Side-chain swaps in a minibinder against a TetR family regulator

The surface covered by the binder lay on the C-terminal helices of a TetR family transcriptional regulator from Pseudomonadota. It consisted largely of aliphatic and aromatic side chains, with charged residues among and around them. The binder was a helical miniprotein of 71 residues. All structures and effects on binding described here came from computation, and none from experiment.

Target sequence: MQIEIPASPWKPAAERQRDRDAKRDAVLRTAARLFVENGFHRTKMADVAEQLHITKPALYHYFRNKEDILYACYQLGGELIEAELAGVDDAGKRGLDRAVAFLRAYTLNMTADFGMCLVSVDDRDLAPDSRRKVRDWKRSIDTRLRGYIAQGVADGSIREVDIRIAAFLLAGAVNWVGQWFREGGPRTAEEIADVMADMARHALAR

Starting binder sequence: GYTLDELYDIAEDLRDTSRERSSPEEAQAYSKLANSLLDRVLSSSGAEQNAAIQEAAIIIKRILKDRYGIN

Predicted starting complex, target first:
């Protein structure tokens, strides 16, 4: 071979799959930012395509409509949050330590594109089946936080509280961080998460 | 127990105190916390709202005491 051979026009199947996944993720990240910043209803498929510098037909290859994009953002956001929560049981033996670790991990995700989408964009815009799945997942997150608070009350690390109300108030505060973080400021996501963890400890500790 | 009006006053105390005694970044954090607690209380109704008022007031009062030394 005395002449350089051009790269094959056919990518290996595994490489094509990784490229498609990366492009799909880029669509989701771009759309999530637009949904949060401009609102779901004001964001059009054309806006997403324009931001990515691709055509609308290229975008439609990945998603049929913006409602499907929103659901995929919710799915990915949920997977990322679940990954962060995987270590919460190991944060300590006390319910207080676990509740605080849970809220810290959740706060970190609320400063990310998909986490902000989960709490900032109304799930009423999802198709009914998709909306039900998202709401079931949100309910499971609430149940888990209530479980850690209940542990803390039982083991004496958390003061006597109405567990449901305490979880409702603290989760609400954490959900709000996504909007607060996007509005700006010099704090890193880690610094914000530490402030919220400290707040939760003061709020709950015996 | 605390009334909704008292909760508004307590939330204002936290916002004012943090603005006076903390960095701008910390003051913003506690101001947003106070606002978010009020929003969650207002999103509920009836007996549930009253329970939320009591708990939100306790949370804010504990922060005022623990962070700022205010009883």
């Amino acid at each position: 071979m005395q002449i350089e051979i051009p790269a094959s026009p056919w990518k290996p199947a595994a490489e094509r799959q990784r490229d498609r996944d990366a492009k799909r993720d880029a669509v989701l990240r771009t759309a999530a930012r637009l949904f949060v910043e401009n609102g779901f209803h004001r964001t059009k498929m054309a806006d997403v395509a324009e931001q990515l510098h691709i055509t609308k037909p290229a975008l439609y290859h990945y998603f049929r409509n913006k409602e499907d994009i929103l659901y995929a953002c919710y799915q990915l956001g949920g997977e990322l949050i679940e990954a962060e929560l995987a270590g919460v049981d190991d944060a300590g033996k006390r319910g207080l330590d676990r509740a605080v670790a849970f809220l810290r991990a959740y706060t970190l995700n609320m400063t990310a594109d998909f986490g902000m989408c989960l709490v900032s964009v109304d799930d009423r815009d999802l198709a009914p089946d998709s909306r039900r799945k998202v709401r079931d997942w949100k309910r499971s997150i609430d149940t888990r936080l209530r479980g850690y608070i209940a542990q803390g009350v039982a083991d004496g690390s958390i003061r006597e509280v109405d567990i449901r109300i305490a979880a409702f108030l603290l989760a609400g505060a954490v959900n709000w961080v996504g909007q607060w973080f996007r509005e700006g400021g010099p704090r890193t996501a880690e610094e914000i998460a530490d402030v919220m963890a400290d707040m939760a400890r003061h709020a709950l500790a015996r | 127990g605390y009334t909704l009006d008292e909760l508004y006053d307590i939330a204002e105390d936290l916002r004012d105190t943090s603005r006076e005694r903390s960095s701008p970044e910390e003051a913003q954090a506690y101001s947003k916390l106070a606002n978010s607690l009020l929003d969650r209380v207002l999103s509920s109704s009836g007996a549930e709202q009253n329970a939320a008022i009591q708990e939100a007031a306790i949370i804010i009062k504990r922060i005022l005491k623990d962070r700022y030394g205010i009883n």

The starting design met the target with its second and third helices. From helix 2, binder A29 and K32 rested on target W180, L33 on target M199, S36 on target W176, L37 on target L169, and R40 on target F168 and G172. From helix 3, binder E48 and E55 formed salt bridges with target R164 and R159, respectively, while binder A51, I59, R62 and D66 made further contacts. Each candidate carried one swap and was compared with the incumbent, the best design up to that point.

The first candidate, R62K in helix 3, came out behind in the prediction. Binder R62 had lain against target R159, despite their shared positive charge, and had hydrogen-bonded to the backbone of target H202 and A205. The lysine variant could not be placed on the target with confidence, so its contacts were unknown. Lysine keeps the charge but replaces the broad, flat guanidinium group with a single amine, which suggested that charge alone was not enough here.

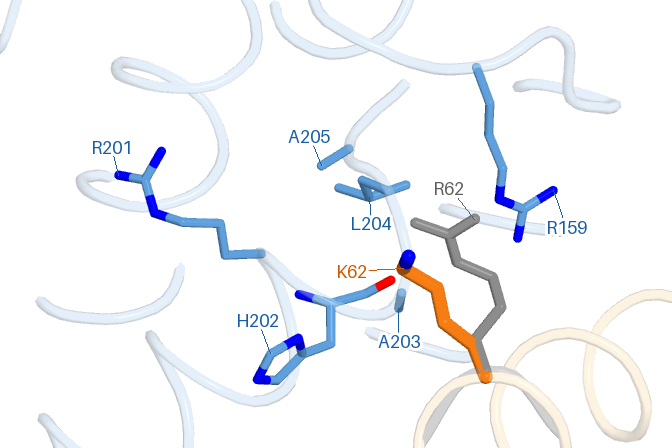
R62K laid onto the earlier design's pose, with the old side chain in gray, the new one in orange, and target R159 and R201 through A205 in blue. Dashes in these pictures mark polar contacts in a single prediction; the description keeps to bonds found in a majority of the models.

S23D, in a binder loop, was predicted to be harmless, scoring about level with the incumbent. The serine had made no lasting contact, whereas the aspartate formed a salt bridge with target R187. Binder E25 also gained a salt bridge to that arginine, and binder S36 gained hydrogen bonds to the backbone of target G172 and A173, while binder R40 lost its bond to the backbone of target F168. Exposed charge pairs compete with water and often add little, which may be why nothing was gained overall. The swap was not kept.

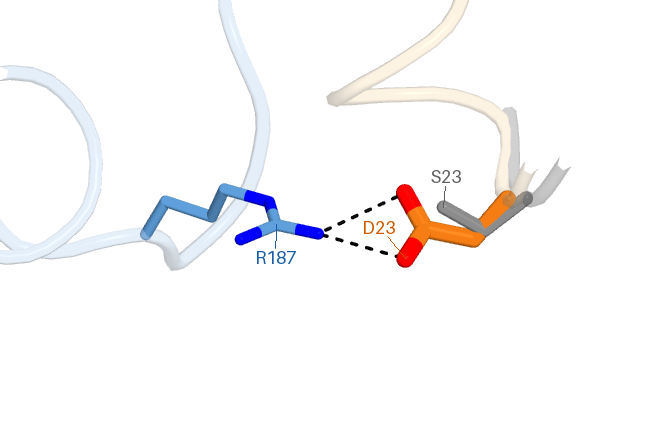
S23D in the binder, shown with target R187.

With S43Y in helix 2, the candidate was inferior by the score. The serine had only grazed target F168, and the tyrosine variant gave no reliable binding arrangement. A large ring may have been hard to accommodate there, but the contacts did not establish a cause.

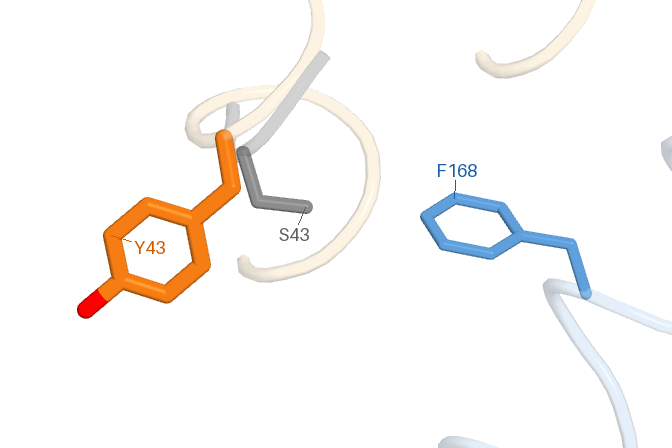
S43Y superimposed on the earlier design's pose, with target F168.

The E55I candidate was predicted to bind more weakly. From helix 3, the glutamate had formed a salt bridge with target R159 while its carbon atoms lay against target I165 and L169. No trustworthy pose emerged with isoleucine. That side chain is hydrophobic like those two neighbors but cannot pair with an arginine, so the missing charge was a plausible cause.

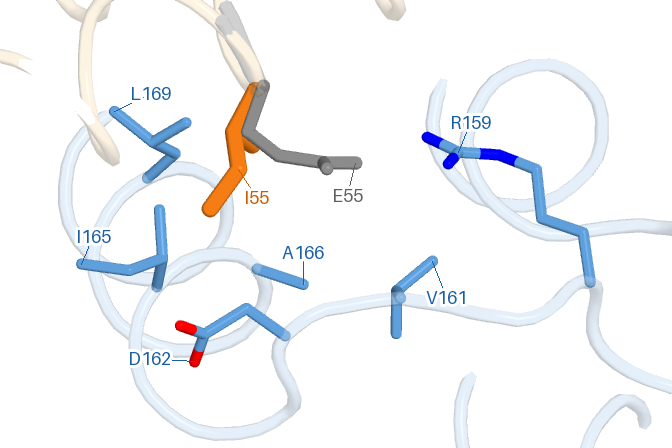
E55I laid onto the earlier design's pose, with target residues including R159, I165 and L169.

R62V was predicted to be harmful. The arginine's contact with target R159 and its hydrogen bonds to target H202 and A205 gave way to a complex too uncertain to interpret. Valine is short, has no side-chain hydrogen-bond donor and is a relatively poor helix former. As with lysine, the likely loss was arginine's particular way of reaching the target backbone.

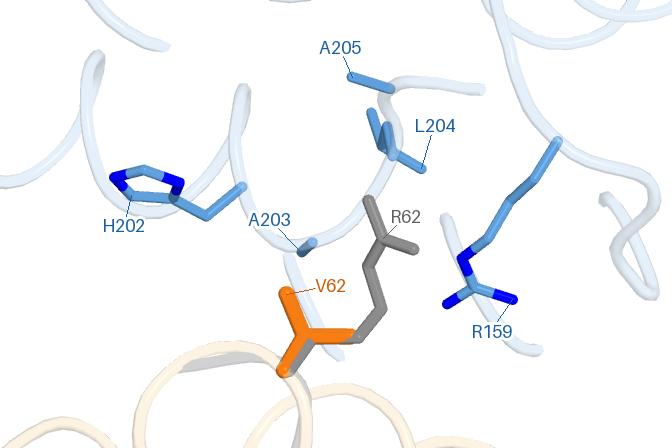
R62V overlaid on the earlier design's pose, with target R159 and H202 through A205.

Shortening a helix 3 side chain by I59V left the candidate behind in the prediction. The isoleucine had sat against target L169 and A203, and the valine variant found no well-defined position on the target. Valine is also hydrophobic and branched near the backbone, but it is one carbon smaller, so this site appeared sensitive to even a small loss of nonpolar bulk.

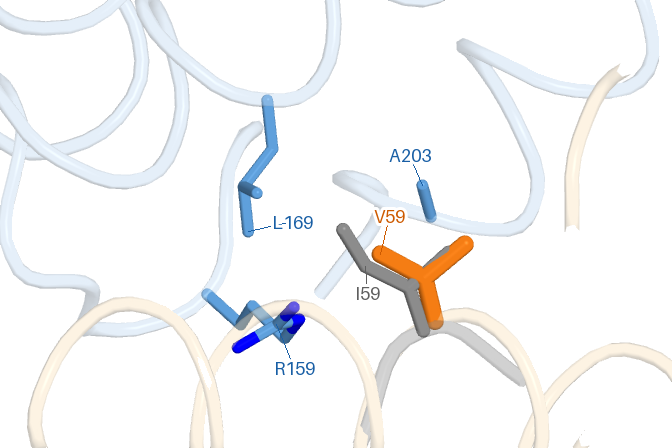
I59V placed on the earlier design's pose, with target R159, L169 and A203.

At the same position, I59R was also inferior by the score. No dependable contacts could be assigned in place of those isoleucine had made with target L169 and A203. Arginine has ample length, but it would bring a charge into hydrophobic surroundings, where shedding water is costly. Together with the valine result, this suggested that binder position 59 needed both sufficient size and a nonpolar side chain.

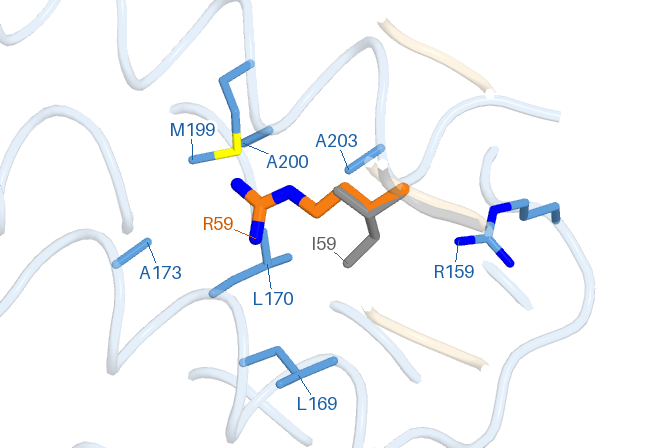
I59R laid onto the earlier design's pose, with target residues including L169, L170, M199 and A203.

I58L, one residue earlier in helix 3, was predicted to weaken binding. The isoleucine had only brushed target R159, yet the leucine variant could not be positioned with any certainty. The two residues are isomers, and so faint a contact did not explain the result.

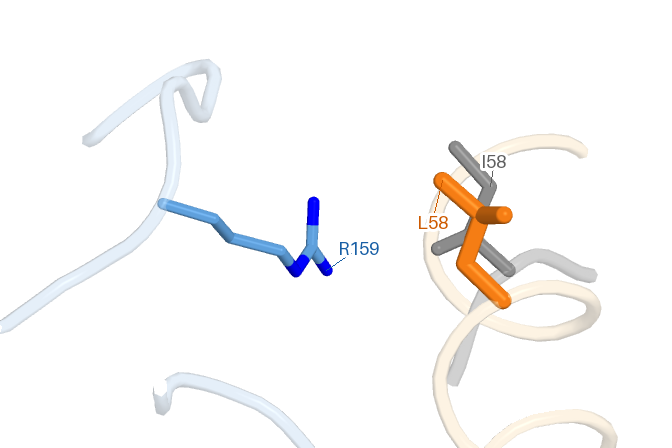
I58L in the binder, shown with target R159.

The R62M candidate came out behind in the prediction. Its placement was uncertain, leaving nothing to compare with the arginine's contacts. Methionine is long and flexible and would remove the like-charge pairing with target R159, but its side chain cannot donate hydrogen bonds to the backbone of target H202 and A205. Those bonds seemed to be worth more than any relief from repulsion.

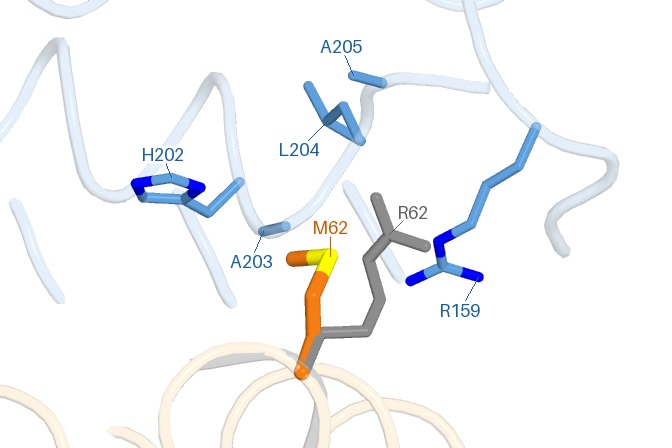
R62M superimposed on the earlier design's pose, with target R159 and H202 through A205.

In helix 2, L33R was predicted to be harmful. The leucine had made a hydrophobic contact with target M199, and with arginine the model settled on no convincing complex. As at binder position 59, a charged group was probably a poor match for a nonpolar part of the target. The starting design was still the incumbent.

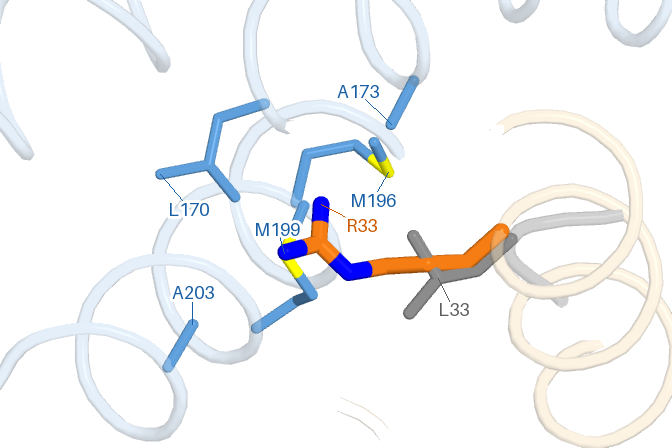
L33R overlaid on the earlier design's pose, with target L170, A173, M196, M199 and A203.

With L37F, also in helix 2, the candidate was predicted to bind far more tightly. The phenylalanine lay against target L169, just as the leucine had, and the changes in contacts appeared elsewhere. Binder Y30 now met target M199 and binder L33 reached target A173, while binder R40 lost touch with target G172 and binder I59 with target L169. The larger, flat ring may have filled the space over this hydrophobic surface better and let helix 2 settle differently, though the contacts alone did not account for the size of the gain. This candidate became the incumbent, and F37 was carried forward.

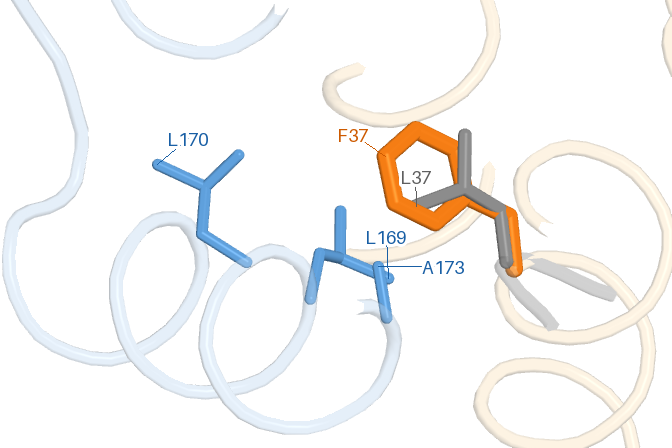
L37F in the binder, shown with target L169, L170 and A173.

E55M, made on the new incumbent, came out far behind in the prediction. The methionine kept the glutamate's contacts with target I165 and L169 and also touched target V161, D162 and A166. However, the salt bridge to target R159 was gone, and binder L33 lost its contact with target A173. Both hydrophobic replacements at position 55 had thus fared worse than glutamate, which suggested that broader packing could not make up for this particular charge pair.

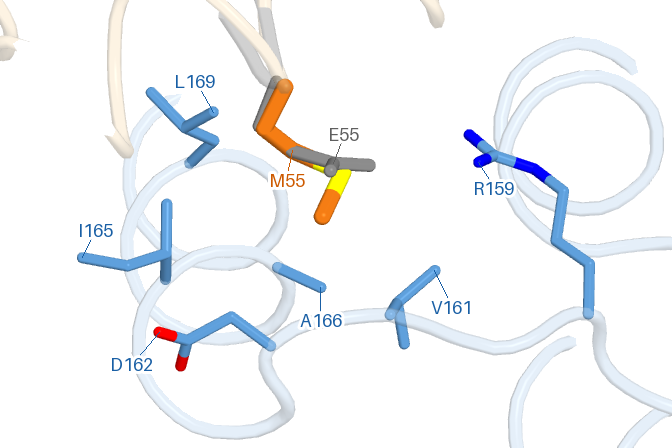
E55M in the binder, shown with target R159, V161, D162, I165, A166 and L169.

R62Q was far inferior by the score. Where arginine had engaged target R159, H202 and A205, the glutamine variant yielded no credible pose. Glutamine can donate hydrogen bonds, but it is shorter and neutral. Since lysine, valine and methionine had also fallen short, the simplest inference was that the site favored arginine's combination of reach and guanidinium group. That group can bind several backbone carbonyls and can also stack against another arginine.

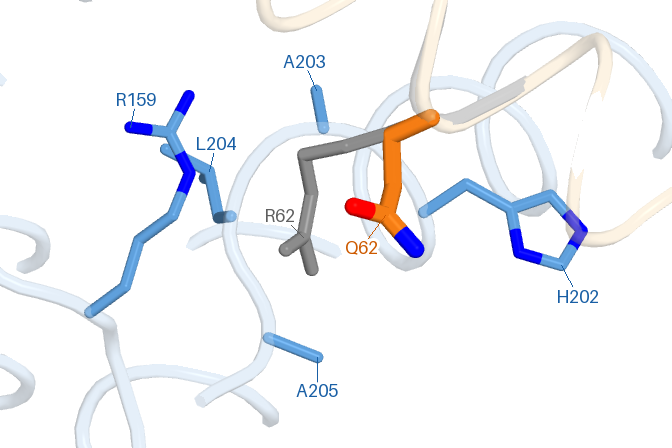
R62Q placed on the earlier design's pose, with target R159 and H202 through A205.

The swap I58V left predicted binding about unchanged. Valine made the same glancing contact with target R159 as isoleucine, and the incumbent was retained. Both residues branch at the beta carbon, unlike leucine, so shape may have mattered here. That reading was tentative, because leucine had been tried before binder F37 was present.

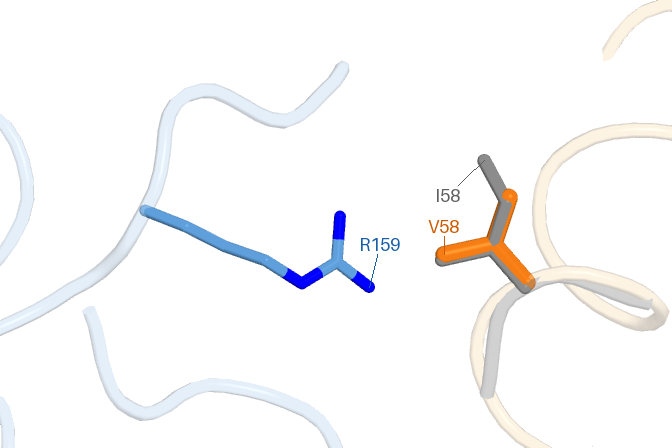
I58V in the binder, shown with target R159.

A52L in helix 3 came out ahead in the prediction. The alanine had scarcely reached target I165 and L169, whereas the leucine nestled against both and against target F168 as well. Binder R40 and A56 also gained contact with target L169, although R40 lost its hydrogen bond to the backbone of target F168. The longer hydrophobic side chain probably filled room that a methyl group had left open. This candidate, carrying both F37 and L52, became the incumbent.

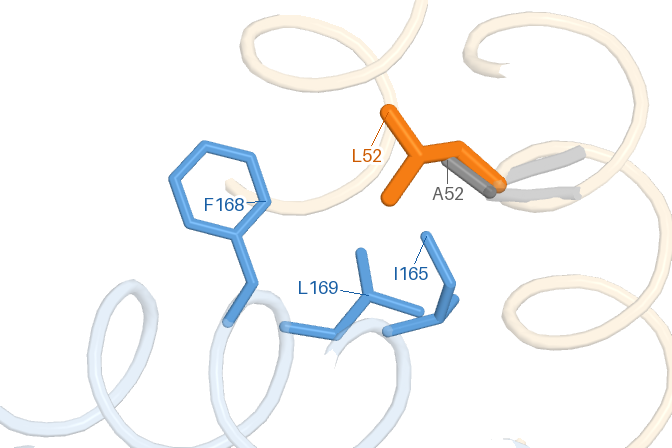
A52L in the binder, shown with target I165, F168 and L169.

The A29G candidate was predicted to bind more weakly. In the incumbent, this helix 2 alanine had rested on target W180 and V195, while glycine only skimmed target W180 and M199. Binder Q28 gained a hydrogen bond to target W180 and binder K32 a salt bridge to target E183, but binder E26, L33 and N35 lost their contacts with target V195, A173 and W176, respectively. The new polar contacts apparently did not repay the lost packing, and glycine may also have made the helix less stable. The alanine stayed.

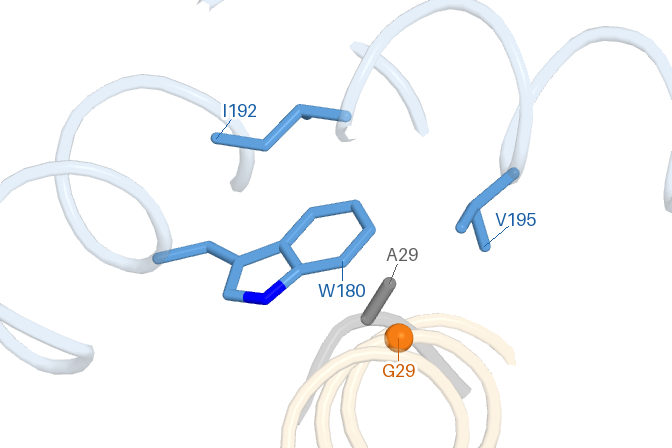
A29G in the binder, shown with target W180, I192 and V195.

The best design overall was the starting binder with L37F and A52L. It was predicted to bind far more tightly than the start, and its interface was modelled with confidence.

Final binder sequence: GYTLDELYDIAEDLRDTSRERSSPEEAQAYSKLANSFLDRVLSSSGAEQNALIQEAAIIIKRILKDRYGIN

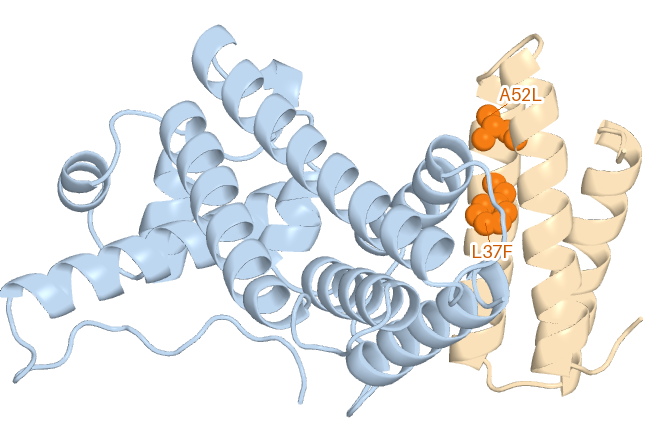
The whole final complex, with the target in pale blue, the binder in pale orange, and the side chains changed by L37F and A52L as orange spheres.

Taken together, the predictions favored two binder helices that covered the target's hydrophobic surface closely, especially around target L169. The gains came from an aromatic ring at binder position 37, against that leucine, and from a larger aliphatic side chain at binder position 52, spanning target I165, F168 and L169. Among the residues tried, the predictions also preferred the binder's leucine at 33 against target A173 and M199, its isoleucine at 59 against target A203, and its alanine at 29 against target W180 and V195. Other contacts, such as binder S36 with target A173 and W176 or binder E48 with target R164, were present in the final model but were never tested by a swap.

The predictions also favored specific polar residues near target R159: a glutamate at binder position 55 for the salt bridge, and an arginine at binder position 62 for the hydrogen bonds to the backbone of target H202 and A205. An added salt bridge from binder position 23 brought no clear benefit. The changes to avoid in the binder, by these predictions, were replacing R62, making position 55 hydrophobic, putting arginine at 33 or 59, shrinking 29 or 59, and introducing tyrosine at 43 or leucine at 58.